The target is an acyl-CoA synthetase from Bacilli, or possibly one domain of it.

Target sequence: MFFIVDRRKEMIITGGENVLPSEVEAVLTTHPLVAQGVVLSFDSPKYGESVAAAVVLTEDDPDFEQKLDEHMREKLAGYKVPRMYLKVTHMPLNSTSKPDKLELQKLMNQKAQDGKAHADEI

Starting binder sequence: SREELIERIKNRVRELKEIYERYYGDRGFDKDDPYDFQLIKSRIPSKDLKNFESEEEIEELRRIIEEALQ

Predicted starting complex, target first:
């Protein structure tokens, strides 16, 4: 076991299924477009926790989400495949120099809320 | 043509619907969930979305997606 952290606190529960971020990250980082990848949850009103990923890309590609989805779906059970990707230029870090998943969750929620806020304002 | 573009987008959305219903069952796409809209949009090839950038065009895209999910 490479991590000392309680695995249950790191686990994503989506649709009654357990997803380990480290398992998903291991597959994600094998894609040539991924320089860094962090798998985290974000809240969906209907599904609870959903699997998401923040990525630093090796090069710009406007279709990276489709390409990563295809890559991940080929190698993982469907419920483990991230529903949402957030591209970042650098990975935000917390005070312990680990990826700041809370900041990433805020950014992902803002991305999704921008779509809903636009539609609701009509 | 624009009609051919719209049909390509609809076909892609129907494909995505089948994929997600297979893996999530009753938890498939929900047109009223903003995360599902963003998910669908992010899986449509960018070449097909280049003419859907303004607020008006994005709202048209939403209607196209909703029609295909019916």
């Amino acid at each position: 076991m490479f991590f000392i952290v309680d695995r249950r606190k790191e686990m994503i529960i989506t649709g009654g299924e357990n997803v380990l971020p480290s398992e998903v990250e291991a597959v994600l980082t094998t894609h040539p477009l991924v320089a860094q990848g962090v798998v985290l949850s974000f809240d969906s009103p209907k599904y609870g926790e959903s699997v998401a990923a923040a990525v630093v890309l090796t090069e710009d590609d406007p279709d990276f989400e489709q390409k990563l989805d295809e890559h991940m779906r080929e190698k993982l059970a469907g419920y483990k495949v991230p529903r949402m990707y957030l591209k970042v230029t650098h990975m935000p870090l917390n005070s312990t120099s680990k990826p700041d998943k809370l900041e990433l969750q805020k950014l992902m929620n803002q991305k999704a809320q921008d779509g809903k806020a636009h539609a609701d304002e009509i | 043509s624009r009609e051919e573009l719209i049909e390509r987008i609809k076909n892609r959305v129907r494909e995505l619907k089948e994929i997600y219903e297979r893996y999530y069952g009753d938890r498939g796409f929900d047109k009223d969930d903003p995360y599902d809209f963003q998910l669908i949009k992010s899986r449509i090839p960018s070449k097909d979305l280049k003419n859907f950038e303004s607020e008006e065009e994005i709202e048209e895209l939403r209607r196209i997606i909703e029609e295909a999910l019916q």

All structures and effects on binding described here came from computational prediction, not from laboratory measurement.

The first step, L39R+S42T+S46R, was predicted to impair binding. In the starting binder, L39 and S42 of helix 2 lay against target R83 and E65 respectively, while S46 of helix 3 hydrogen-bonded to target D63. The variant could not be placed reliably, though an arginine beside target R83 may have been repelled. The starting design remained the incumbent, the best so far.

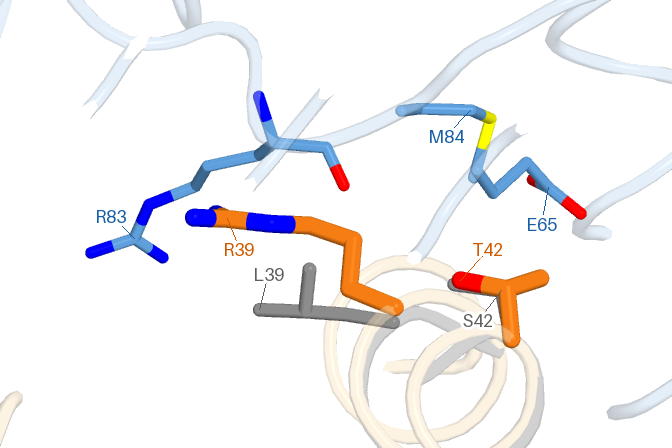
L39R+S42T overlaid on the earlier pose near target E65, R83 and M84, with old side chains gray, new ones orange and target residues blue. Only one of the repeated predictions is pictured each time, with dashes for its possible hydrogen bonds; the text follows the consensus of the predictions, so the two can differ.

R62Q, in helix 4, left predicted binding essentially unchanged and was not kept. The arginine had only grazed target G115, and the glutamine made no lasting contact, so neither seemed to contribute much.

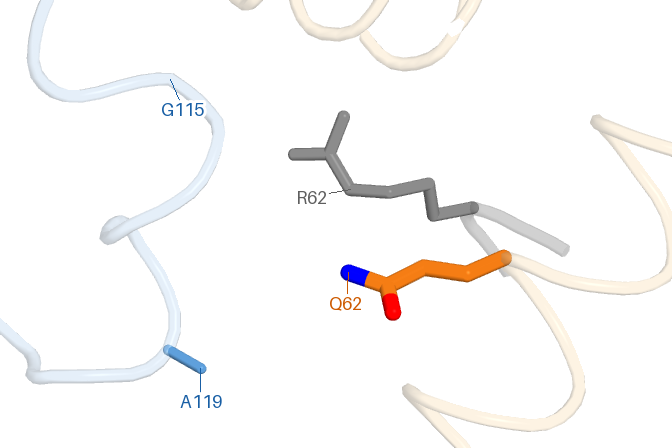
R62Q near target G115 and A119.

Y24W+R27G+L39I was predicted to improve binding greatly and became the incumbent. At the end of helix 1, W24 kept the tyrosine's contact with target R83 and added packing and a backbone hydrogen bond at target G78. G27 removed a loop arginine that had contacted target Y47 but sat close to the like-charged target R83. Binder D26 now packed on that tyrosine and formed a salt bridge with that arginine, and I39 reached target M84 as well as R83. Better charge pairing and fuller packing plausibly both helped, but no change was tested alone.

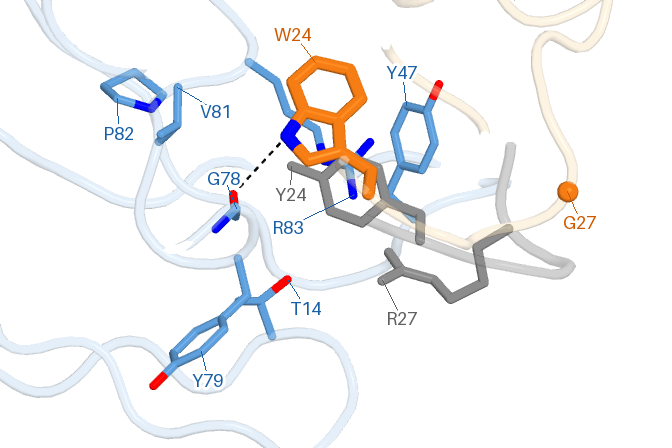
Y24W+R27G with target Y47, G78, Y79, V81, P82 and R83.

I19T+D26N+I58V was expected to give a weaker binder and was dropped. T19 in helix 1 still touched target R73, and neither residue at position 58 in helix 4 held a steady contact. The neutral N26 lost both the salt bridge to target R83 and the packing on target Y47, making it the likeliest cause.

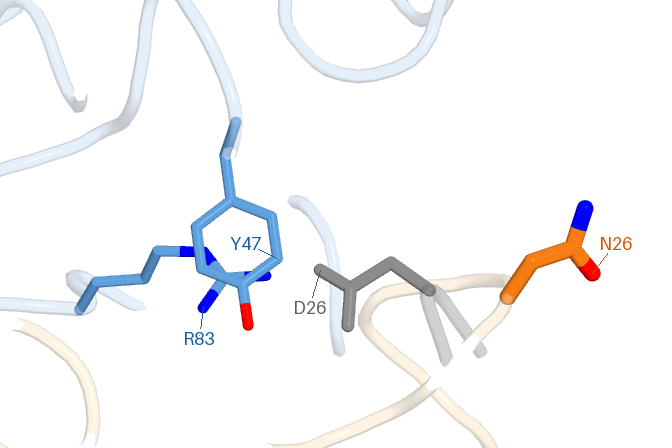
D26N beside target Y47 and R83.

W24F+G28D+R43Y was predicted to destabilize the complex severely, and the incumbent stayed. The variant had no dependable pose. Phenylalanine lacks the ring NH with which W24 could bond to the backbone of target G78, and tyrosine cannot reproduce the salt bridge from R43 in helix 2 to target D69. Aspartate may also have strained the loop where binder G28 made a backbone hydrogen bond to target K46.

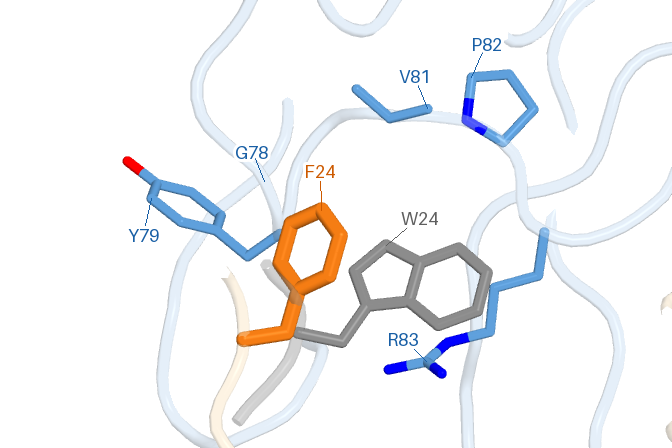
W24F superimposed on the earlier pose, with target G78, V81, P82 and R83.

A far weaker binder was expected from R12E+W24F+S42F, which was discarded. R12 in helix 1 had hydrogen-bonded to target Q66, and the small S42 had sat against target E65, where a phenyl ring might not fit. No trustworthy pose emerged. W24F had now appeared in two losing variants, though never on its own.

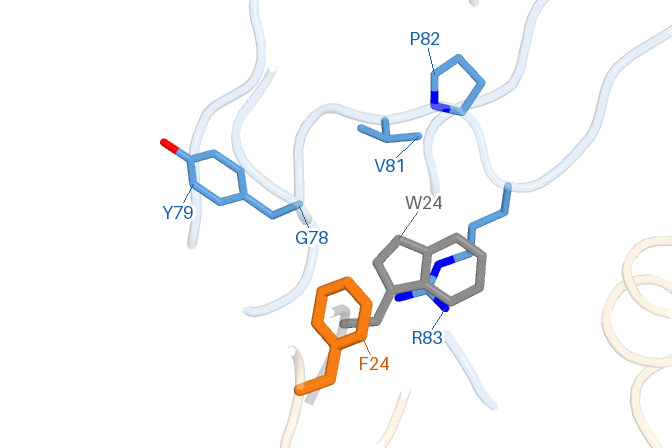
W24F laid onto the earlier pose beside target G78, Y79 and R83.

D26M+K41I+R43K was predicted to impair binding sharply and was set aside, with its placement uncertain. Methionine removed the charge that paired with target R83, while K41 in helix 2 had only brushed target G115, K116 and A117. Lysine kept the charge at position 43, but may have been unable to bridge target D69 and the backbone of target R83 as the branched tip of arginine had.

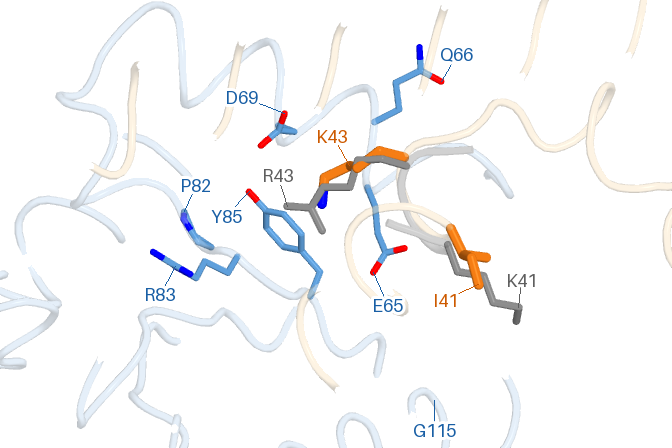
R43K+K41I with target E65, D69, R83, Y85 and G115.

With D36V+S46Y+R62Y, the complex was predicted to be much less stable, so the incumbent stood. D36 in helix 2 had formed a salt bridge with target K46 and a hydrogen bond with target Y47, both beyond a valine side chain. Tyrosine may have crowded the spot where S46 met target P62 and D63. Without a reliable pose, the role of binder Y62 could not be judged.

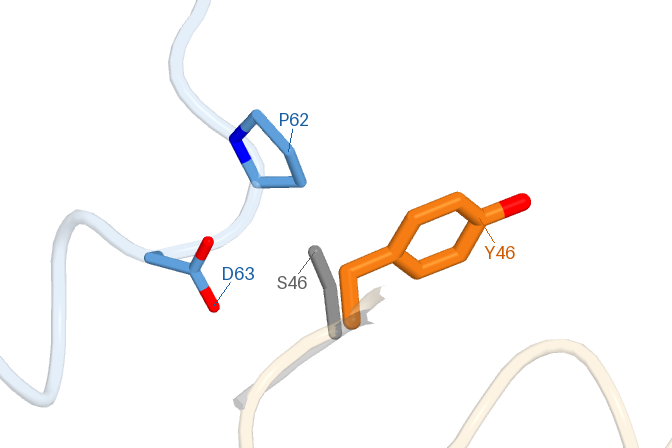
S46Y overlaid on the earlier pose next to target P62 and D63.

R12T+D26E+I58V was expected to be a much weaker binder and was not adopted. It too had no credible placement. Threonine was probably too short to reach target Q66 as R12 had. E26 preserved the charge facing target R83 but added a methylene, so length may matter there, although the accompanying changes left that open.

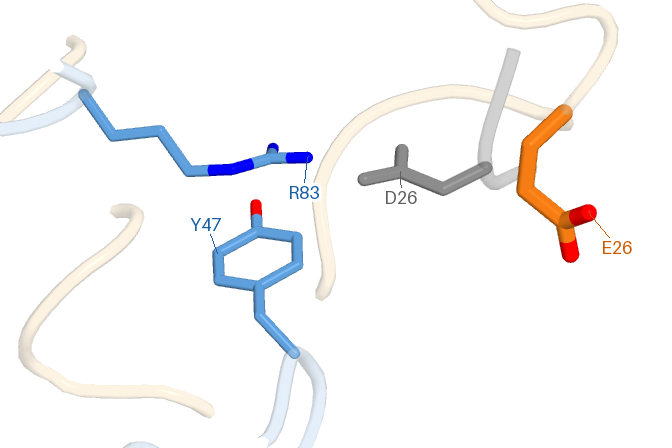
D26E superimposed on the earlier pose near target Y47 and R83.

Y23M+G28S+Q38Y was predicted to stabilize the complex substantially and took over as the incumbent. M23 in helix 1 gave up the tyrosine's hydrogen bonds to the target backbone but still packed on target R73, G78 and V81. S28 retained the backbone bond to target K46. In helix 2, Q38 had touched only target K111, whereas Y38 also packed on target M84 and hydrogen-bonded to target E65 and the backbone of target Y85. Those added contacts suggest an explanation, though the step did not separate the three changes.

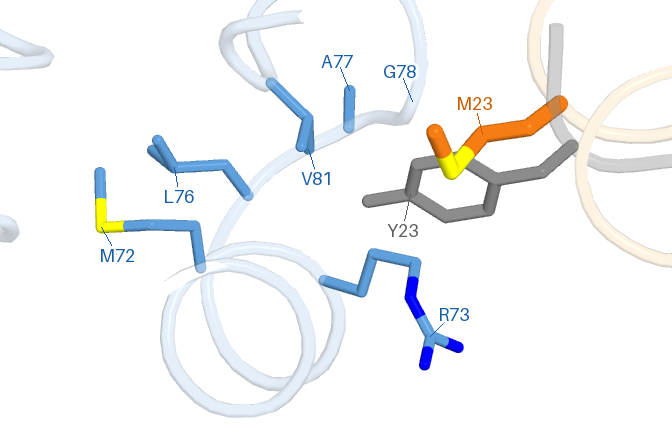
Y23M among target M72, R73, L76, G78 and V81.

R62Y alone was predicted to improve binding and was carried forward. Where the arginine no longer had a steady contact, tyrosine hydrogen-bonded to the backbone of target G115. Binder E66 also gained a salt bridge to target K116, and Y38 picked up target A112. The tyrosine seemed to anchor helix 4 in a way that arginine and glutamine had not. Its earlier loss alongside D36V+S46Y showed how companions can hide a useful change.

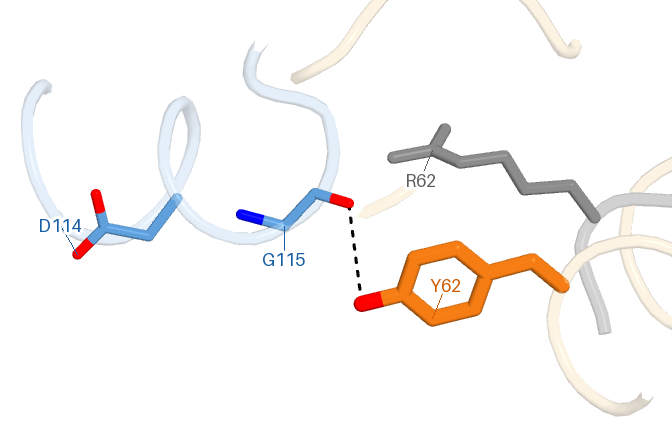
R62Y beside target D114 and G115.

S28A+Y35H+Y62L was predicted to impair binding heavily and was rejected. A28 kept the backbone bond to target K46. In helix 2, H35 still packed on target F42, M84 and A112, but lost the tyrosine's hydrogen bonds to target N109 and Q113. L62 touched target A119 instead of bonding to target G115, and the salt bridges of binder D26 and E66 disappeared. The loss of these polar links probably outweighed the packing that remained.

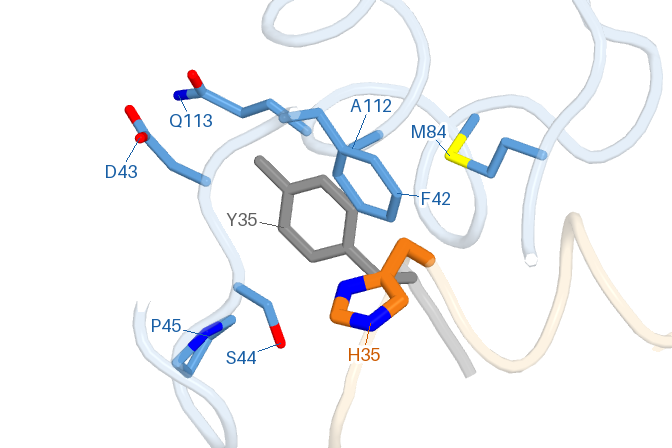
Y35H with target F42, S44, M84, A112 and Q113.

The incumbent also survived W24L+Y38D+Y62T, which was expected to bind far more weakly. The variant could not be positioned with confidence. Three aromatic residues that hydrogen-bonded to the target had been replaced by smaller ones, and D38 would have brought a negative charge toward target E65.

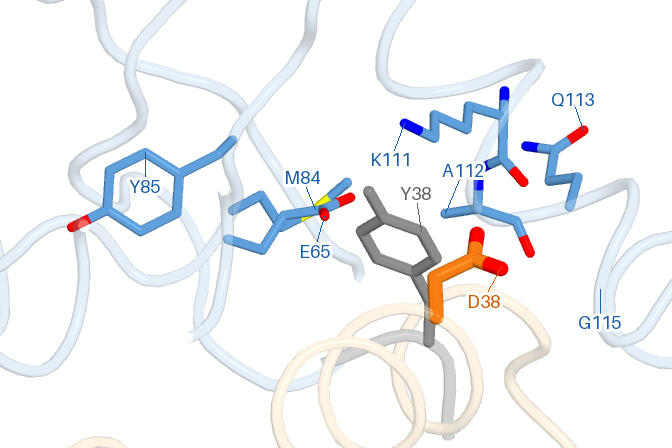
Y38D laid onto the earlier pose near target E65, M84, Y85 and K111.

Y38I by itself was predicted to destabilize the complex markedly and was dropped. No reliable pose was found. Isoleucine is hydrophobic, but it is shorter than tyrosine and cannot hydrogen-bond to target E65. Since glutamine had been tolerated in earlier incumbents, this position appeared to prefer a long side chain with a polar tip.

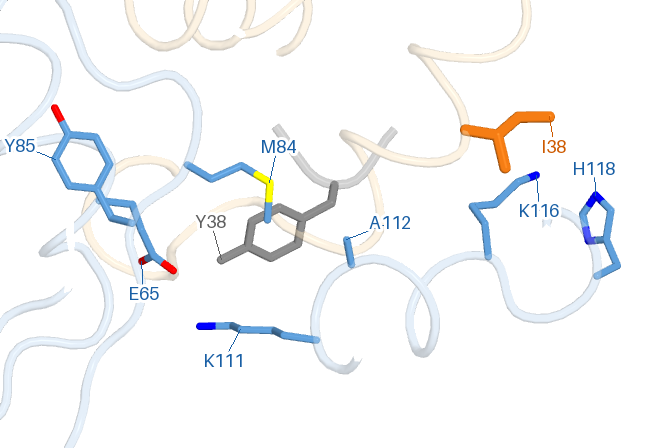
Y38I overlaid on the earlier pose with target E65, M84, K111 and A112.

Y35W was expected to make a far weaker binder and was not kept. Y35 had nestled among target F42, S44, M84 and A112 while hydrogen-bonding to target N109 and Q113. The variant's placement was uncertain, but the larger indole, with no hydroxyl, presumably could not match that fit.

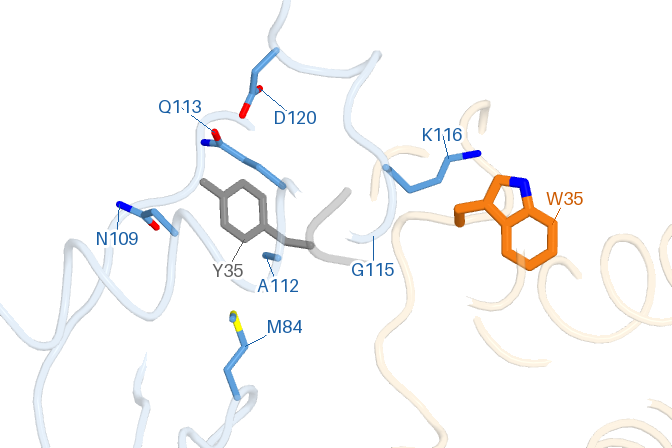
Y35W superimposed on the earlier pose near target M84, N109, A112 and Q113.

D33N+Y35F+P45K was predicted to impair binding severely, leaving the incumbent in place. Binder D33, in the loop before helix 2, had rested on target K46, and binder P45, in the loop after it, had scarcely reached target D63 and Q66. There was no dependable pose. Losing the hydroxyl at position 35 fitted the results with histidine and tryptophan, but the other two changes could also have contributed.

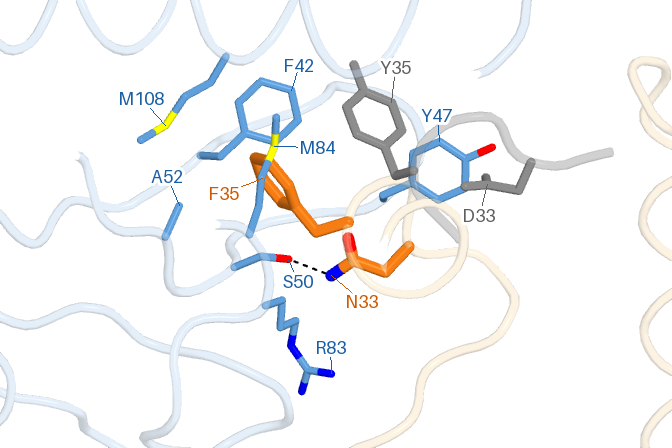
Y35F+D33N with target F42, Y47, R83 and M84.

The best design overall carried Y23M+Y24W+R27G+G28S+Q38Y+L39I+R62Y. It was expected to be a far stronger binder than the start, and its interface was modelled with confidence.

Final binder sequence: SREELIERIKNRVRELKEIYERMWGDGSFDKDDPYDFYIIKSRIPSKDLKNFESEEEIEELYRIIEEALQ

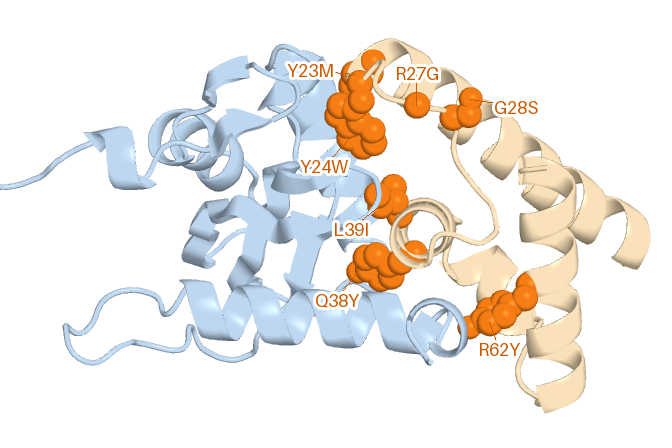
The final complex, with the target pale blue, the binder pale orange and side chains that differ from the start as orange spheres.

The predictions favored tyrosines that reach polar partners on this target: Y35 toward target N109 and Q113, Y38 toward target E65, and Y62 toward the backbone of target G115. These three had the firmest support, because each position was changed on its own.

Evidence from combined changes favored surrounding target R83 with a tryptophan at binder position 24, an aspartate at 26 and an aliphatic residue at 39, with methionine at 23 covering target V81. The best designs also kept binder D36 paired with target K46, binder R43 paired with target D69, and small serines at binder positions 42 and 46. The predictions argued against placing positive charge near target R83, removing those salt bridges or enlarging those serines. Even similar-looking replacements for the interface tyrosines fared poorly, which suggests that this target needs both the right shape and a well-placed hydrogen-bonding group.